Biochemist: The target is 50S ribosomal protein L7ae from Eubacteriales: MNNAKWLSMLGLARRAGKLAMGHDLALQSVRDGKAQLVLTARNASPRLVREFETAGQKRAKAPRMRALPCTIDEIHFALGYRAGVLTVEDAGFAARIEELLQQEEKEWS

The starting minibinder is: VSEYIREHAELALELIREGMSKKTLIYAYDAIADLYERSEGDEEAQRLLRPALDELREAIRRMQ

Folding the sequences together gives this model.
Amino acid sequence: MNNAKWLSMLGLARRAGKLAMGHDLALQSVRDGKAQLVLTARNASPRLVREFETAGQKRAKAPRMRALPCTIDEIHFALGYRAGVLTVEDAGFAARIEELLQQEEKEWS
Amino acid sequence: VSEYIREHAELALELIREGMSKKTLIYAYDAIADLYERSEGDEEAQRLLRPALDELREAIRRMQ
């Protein structure tokens, strides 16, 4: 379960202080223009996902947004917090996390 | 636990190879240093983390 590189990279981003976890912090991250990447849990409610899409569109440059292949419970187990949404606040971490997620999707197909 | 630690060290080193900015590498260094400090008393964890800290510090130093 914890062998996914993108999940471990999220843990590294958290330790670096560049991960906002949970609705309130993630929404503020988007509104402040800090969010470089918005990540939603696989089982995040459609309302939560739409809320962040809307908040991102209010920015002159919307952060990229991706669904994770893991549930809220799996995020809790791996990162220590029950979160349906996360933001990554550093461009380098965000780019690498996105690349790793794309690699996992490619291997699946 | 030691697989968790090894993976973090390896991922931090990947950031160097991927050509991440000095800013991102400094953030990664701080994260690995935090793990190192929290691993006091765990010799295997610190042994796994020290090479990553050394490589990150050297990479950051070279980026003037």
């Amino acid at each position: 379960m914890n062998n996914a590189k993108w999940l471990s990279m999220l843990g590294l981003a958290r330790r670096a202080g560049k991960l906002a976890m949970g609705h309130d912090l993630a929404l503020q991250s988007v509104r402040d223009g800090k969010a470089q990447l918005v990540l939603t849990a696989r089982n995040a409610s459609p309302r939560l996902v739409r809320e962040f899409e809307t908040a991102g569109q209010k920015r002159a440059k919307a952060p990229r947004m991706r669904a994770l292949p893991c549930t809220i419970d799996e995020i809790h187990f791996a990162l220590g917090y029950r979160a349906g949404v996360l933001t990554v606040e550093d461009a380098g971490f965000a780019a690498r996390i996105e690349e790793l997620l794309q690699q996992e999707e490619k291997e699946w197909s | 636990v030691s697989e968790y630690i090894r993976e973090h060290a390896e991922l931090a080193l990947e950031l160097i190879r991927e050509g991440m900015s000095k800013k991102t590498l400094i953030y990664a260094y701080d994260a690995i240093a935090d793990l190192y400090e929290r691993s006091e008393g765990d010799e295997e964890a610190q042994r796994l983390l020290r090479p990553a800290l050394d490589e990150l510090r050297e990479a950051i130093r070279r980026m003037q």

All structures and binding outcomes here are computed predictions, not measurements.

The first mutant combines Y4F, H8A and T24E. Binder Tyr4 hydrogen-bonds to target Arg15, and binder His8 grazes target Ser8, Gly11 and Leu12. Binder Thr24 hydrogen-bonds to target Asp90 and rests against Gly92 and Phe93. How does predicted binding compare with the start?

Structural biologist: It is weaker, with no reliable binding arrangement. A glutamate beside target Asp90 could be repelled, but the substitutions can't be judged separately.

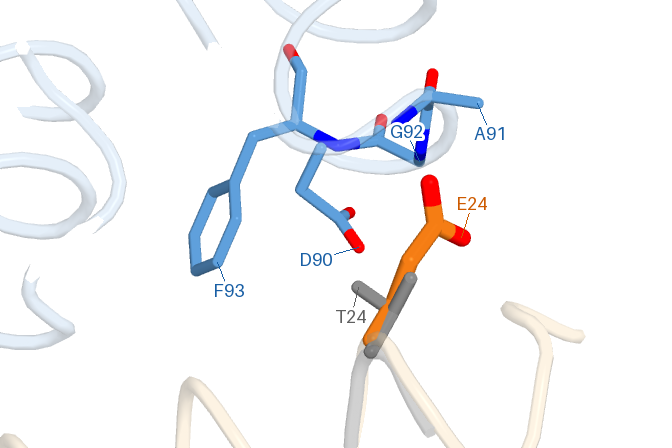
T24E overlaid on the earlier pose near target Asp90, Gly92 and Phe93, with the old side chain gray, the new one orange and target residues blue. Each close-up shows one of several predicted models, with close polar atoms joined by dashes; a bond that most other predictions lack is treated as absent in the text.

Biochemist: The starting design remains the current lead. What happens with T24S and L35I, at that same threonine and at binder Leu35, which lies against target Arg15?

Structural biologist: Predicted binding gets much weaker, and the pose is uncertain. Serine keeps the hydroxyl but lacks threonine's methyl, while isoleucine branches closer to the backbone. Either might spoil a close fit.

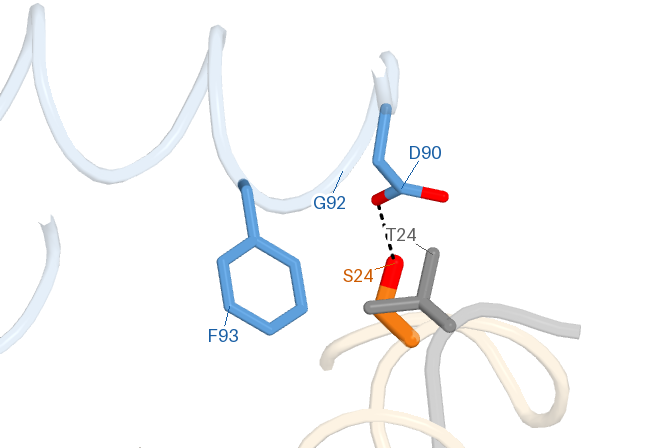
T24S beside target Asp90, Gly92 and Phe93.

Biochemist: Next are L15I and Y27F. Binder Leu15 nestles among target Met9, Phe93 and Arg96, while binder Tyr27 contacts target Lys18 and Asp90, hydrogen-bonding to the lysine. Is tighter binding predicted?

Structural biologist: No, far weaker, with no dependable pose. Phenylalanine cannot make that hydrogen bond, and isoleucine may fit leucine's niche poorly.

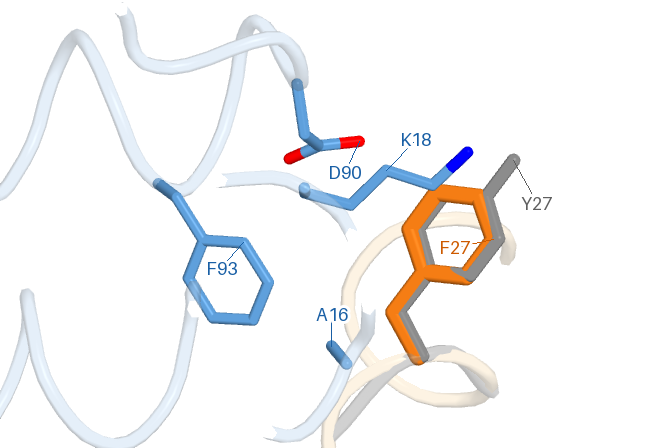
Y27F with target Ala16, Lys18, Asp90 and Phe93.

Biochemist: Binder Glu7 touches and hydrogen-bonds to target Ser8, and binder Ile32 meets target Leu12. With E7Y and I32E, is modelled binding tighter or looser?

Structural biologist: Much looser, and the binder has no clear placement. I suspect the cost of putting a charge against the greasy target Leu12, though the bulky tyrosine could contribute.

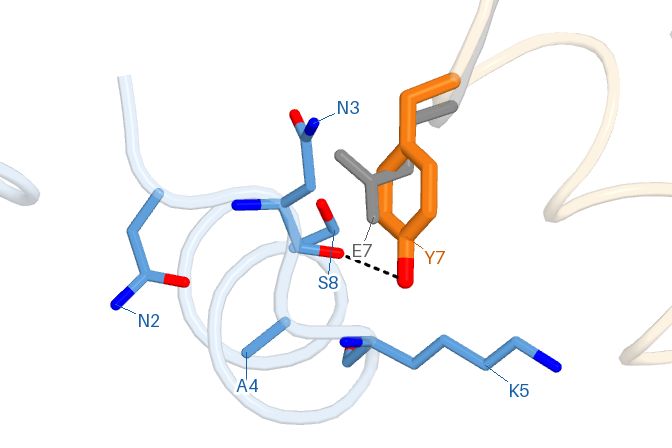
E7Y near target Asn3, Lys5 and Ser8.

Biochemist: Is predicted binding worse or better with H8R alone, replacing the histidine that skims target Ser8, Gly11 and Leu12?

Structural biologist: Neither; it is about the same, so the lead stays. The arginine leans on target Ser8 and hydrogen-bonds to it, but an extra bond need not pay off, perhaps because it restrains a flexible side chain.

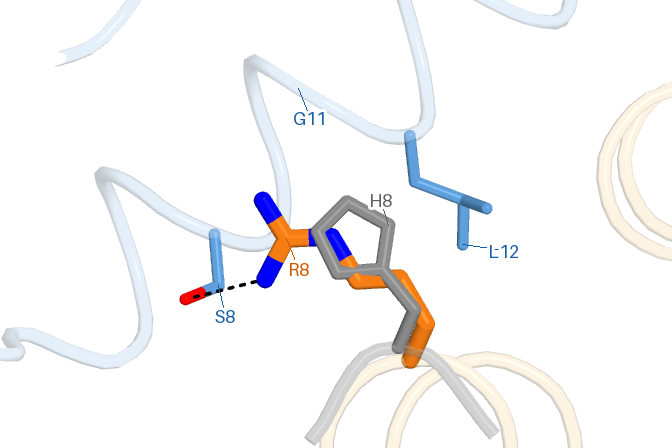
H8R with target Ser8, Gly11 and Leu12.

Biochemist: L15V and M20Q change the binder leucine beside target Met9, Phe93 and Arg96, and the loop methionine covering target Gly92. Is this mutant a poorer binder?

Structural biologist: Yes, it is predicted to be far poorer, without a trustworthy pose. Valine is shorter and glutamine more polar, so both may erode hydrophobic contact.

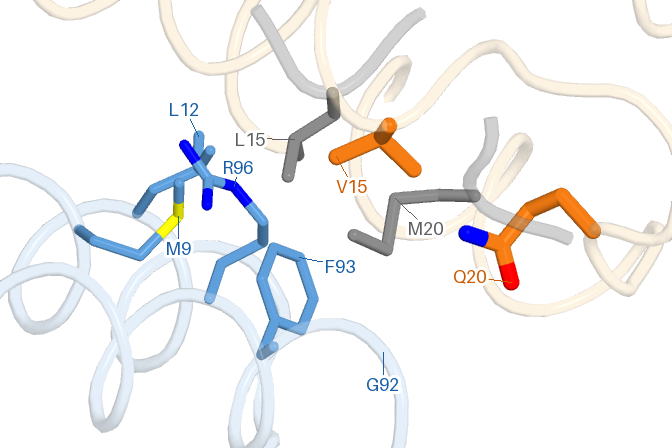
L15V and M20Q among target Met9, Gly92, Phe93 and Arg96.

Biochemist: Binder Ala28 only brushes target Phe93. Describe how A28L binds compared with the current lead.

Structural biologist: About equally in the prediction, so it isn't kept. The leucine reaches target Leu12 and Phe93, and binder His8 and Leu11 gain contacts. However, binder Leu15 loses target Phe93 and binder Glu7 loses target Ser8, so gains and losses may cancel.

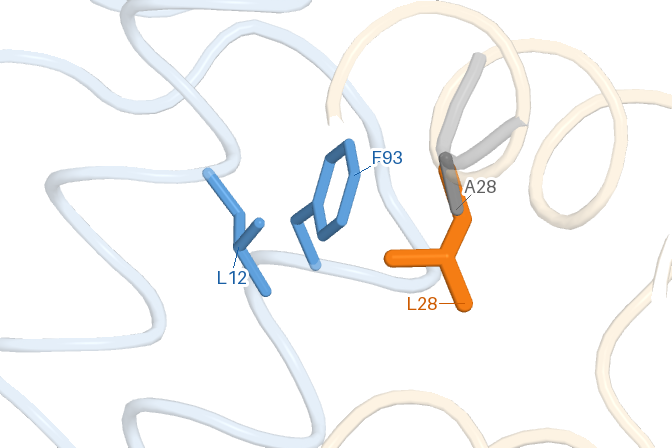
A28L beside target Leu12 and Phe93.

Biochemist: What happens with L11I, L15A and E18K? Binder Leu11 lies against target Ser8 and Met9, and binder Leu15 against Met9, Phe93 and Arg96. Binder Glu18 forms a salt bridge with target Arg96, though it is also near Glu99.

Structural biologist: Predicted binding weakens, and no convincing pose emerges. Alanine gives up most of leucine's surface, and lysine puts a positive charge by target Arg96. Either is a plausible cause, and the isoleucine's role is unclear.

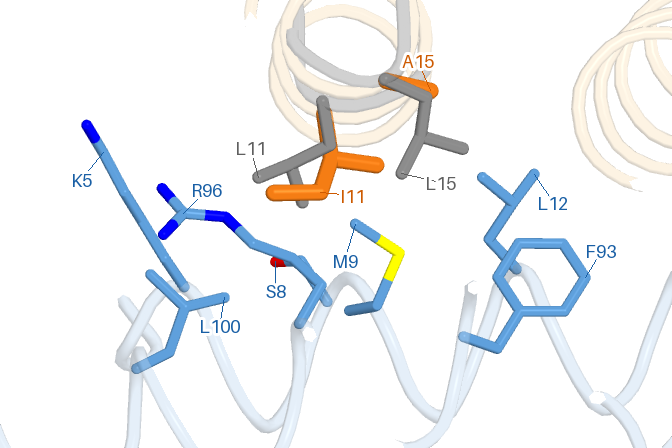
L11I and L15A near target Ser8, Met9, Phe93 and Arg96.

Biochemist: Now A28L returns with A31I and L35M. Binder Ala31 sits against target Leu12, Arg15 and Ala16, and binder Leu35 against Arg15. Does this bind more tightly?

Structural biologist: No, computed binding is far weaker and the pose unresolved. A28L alone was neutral, so crowding at position 31 is a reasonable guess, although the methionine or the combination could matter.

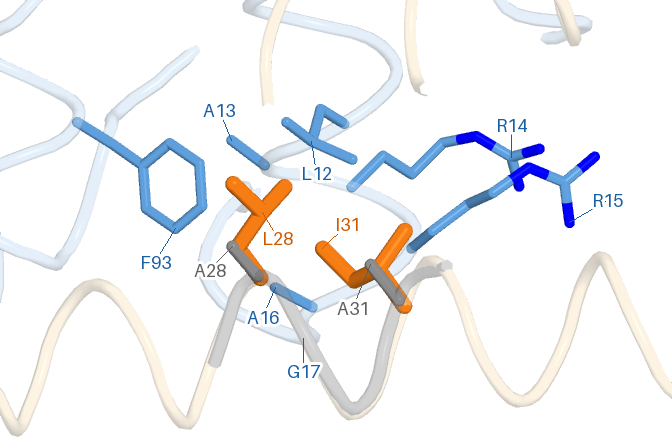
A31I and A28L overlaid on the earlier pose near target Leu12, Arg15, Ala16 and Phe93.

Biochemist: Binder Glu14 forms salt bridges with target Lys5 and Arg96, and binder Thr24 bonds to target Asp90. Do E14Q and T24H tighten or loosen binding?

Structural biologist: They are predicted to loosen it greatly, leaving the placement in doubt. Glutamine removes the charge, and histidine may be too large for the spot by target Gly92 and Phe93.

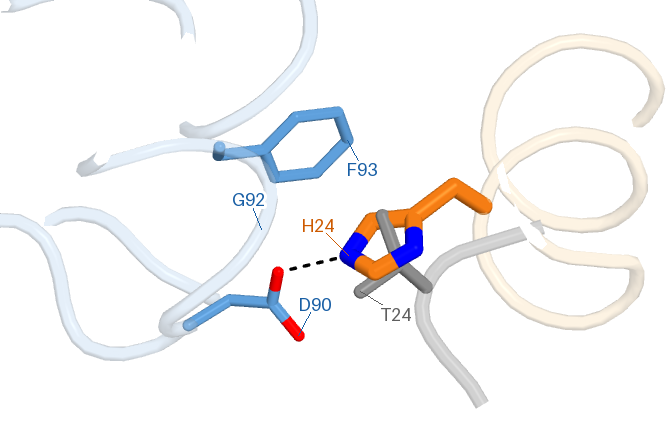
T24H with target Asp90, Gly92 and Phe93.

Biochemist: Y4E replaces the binder tyrosine that hydrogen-bonds to target Arg15. Worse or better?

Structural biologist: Better in the prediction, and this becomes the current lead. The glutamate makes only glancing contact with target Arg15, so direct contacts don't explain the gain. Longer-range attraction to the arginine might.

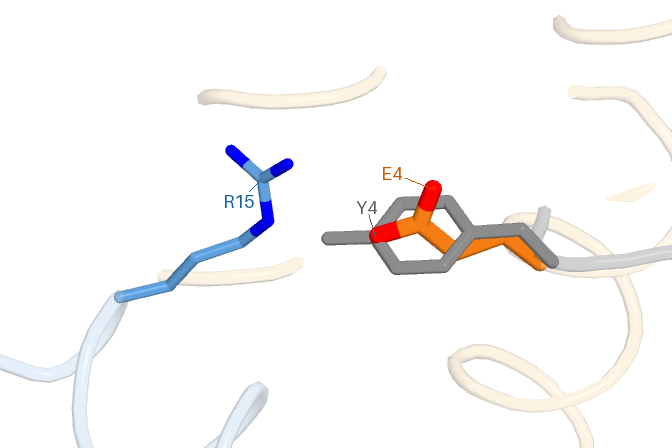
Y4E beside target Arg15.

Biochemist: On that background, M20Q and A28K alter the binder's methionine over target Gly92 and its alanine near target Phe93. Is this a poorer binder?

Structural biologist: Yes, far poorer as modelled, with no settled pose. Position 28 tolerated leucine, but lysine would bring a charge toward target Leu12 and Phe93. M20Q also appeared in another much weaker mutant, so it remains a suspect.

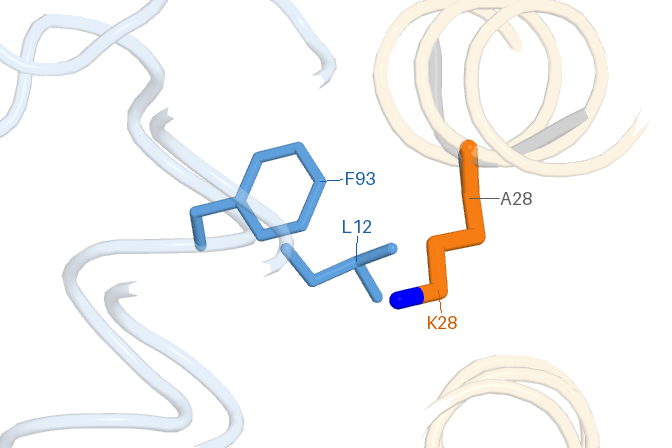
A28K overlaid on the earlier pose by target Leu12 and Phe93.

Biochemist: In the current lead, binder Leu11 touches target Lys5, Ser8 and Met9, while binder Tyr27 bonds to target Lys18 and touches Asp90. How do L11S and Y27N compare?

Structural biologist: The mutant is predicted to bind more tightly, and both substitutions carry forward. Binder Ser11 hydrogen-bonds to target Ser8 and still touches Met9. Binder Asn27 hydrogen-bonds to target Asp90 while resting against Lys18. Nearby contacts shift too, with binder Glu14 losing its bridge to target Lys5. Small polar groups seem to suit these polar partners, though neither substitution can be credited alone.

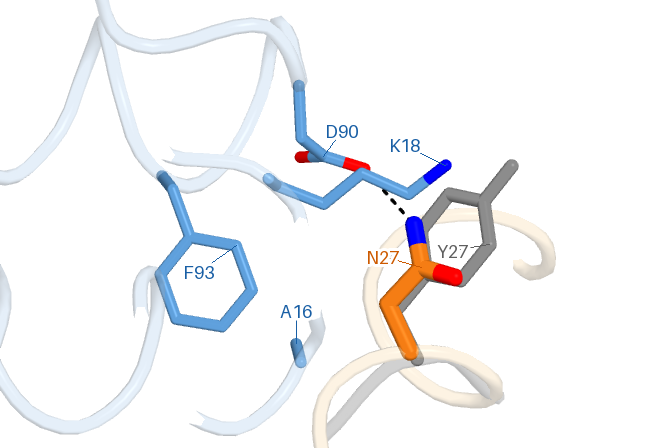
Y27N with target Ala16, Lys18, Asp90 and Phe93.

Biochemist: Binder His8 now rests on target Gly11 and Leu12, and binder Ala31 still meets target Leu12, Arg15 and Ala16. What happens with H8R and A31L?

Structural biologist: Predicted binding falls sharply, and the pose becomes unreliable. H8R was neutral on the starting design, so suspicion again falls on bulk at position 31, although the background has changed.

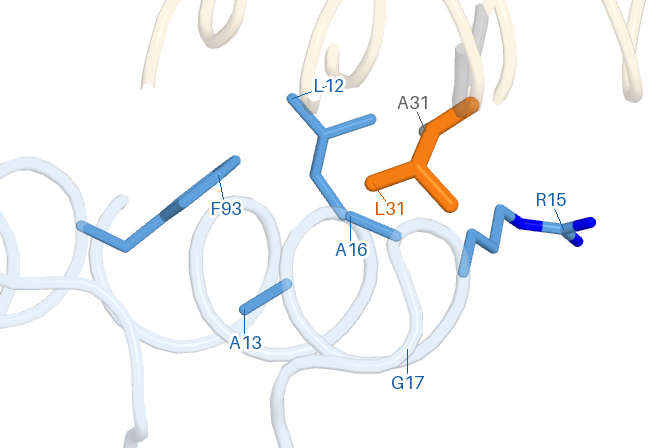
A31L overlaid on the earlier pose near target Leu12, Arg15 and Ala16.

Biochemist: Binder Glu7 now touches target Asn3 and has a backbone hydrogen bond with Ser8. Binder Arg38, initially near target Arg15, has no persistent partner. Do E7N and R38E give tighter binding?

Structural biologist: Yes, in the prediction, making this the current lead. Binder Asn7 keeps the backbone bond, and binder Glu38 forms a salt bridge with target Arg15. Turning possible repulsion into attraction is the likeliest explanation, though E7N may contribute.

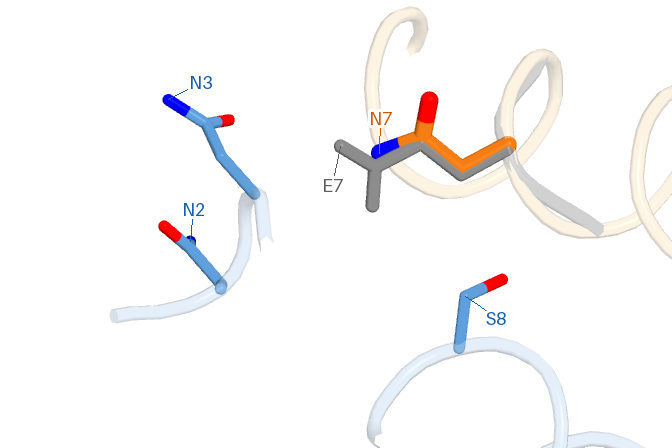
E7N near target Asn2, Asn3 and Ser8.

Biochemist: Take E14D, K22R and D30K. Binder Glu14 contacts target Met9 and bridges to Arg96, while binder Lys22 and Asp30 make no lasting target contact. Tighter or looser?

Structural biologist: Tighter, as computed, and all are kept. Binder Asp14 retains the Met9 contact and the Arg96 bridge, while binder Arg22 and Lys30 still don't engage the target. The contacts offer no clear explanation.

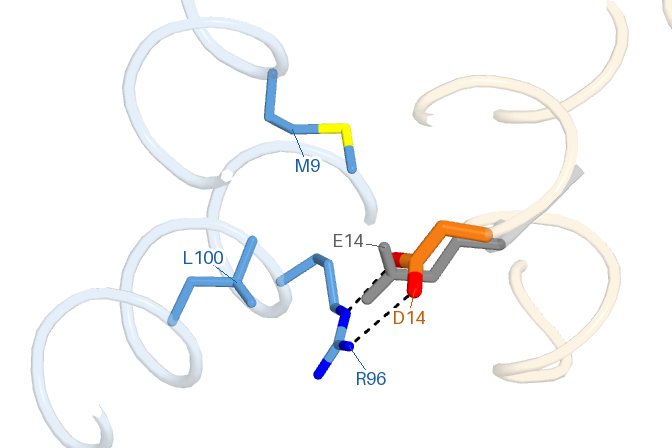
E14D with target Met9, Arg96 and Leu100.

Biochemist: Which design is best overall?

Structural biologist: That last mutant, carrying Y4E, E7N, L11S, E14D, K22R, Y27N, D30K and R38E. It has a confidently modelled interface and is predicted to bind far better than the start: VSEEIRNHAESALDLIREGMSRKTLINAYKAIADLYEESEGDEEAQRLLRPALDELREAIRRMQ

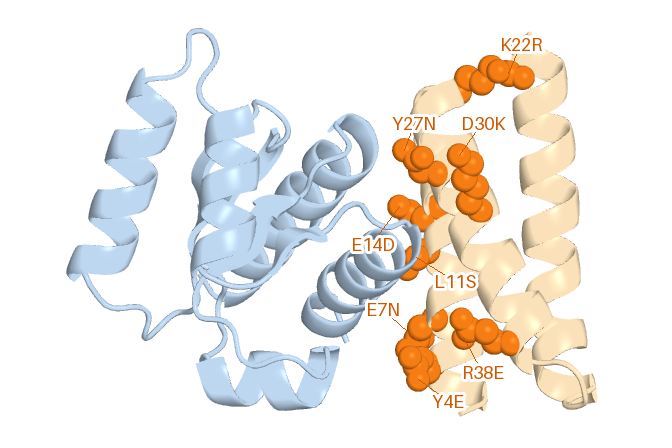
The final complex, with the target pale blue, the binder pale orange and side chains that differ from the start as orange spheres.

Biochemist: So what does this target want from a binder?

Structural biologist: The predictions favor a close-fitting nonpolar center. Binder Leu15 meets target Met9 and Phe93, binder Met20 covers Gly92, and binder Ile32 meets Leu12. Binder Ala31 and Leu35 lie against target Arg15, with binder His8 over target Gly11 and Leu12.

Around that center, they favor compact hydrogen-bonding residues: binder Ser11 for target Ser8, and binder Thr24 and Asn27 for target Asp90. They also favor acids facing the target's arginines, at binder positions 14 and 18 for Arg96, and 4 and 38 for Arg15.

They argue against enlarging binder Ala31, replacing Leu15, Met20 or Thr24, putting charges at positions 28 or 32, or removing the acids facing target Arg96. Those cautions all come from combined substitutions, so each is an inference.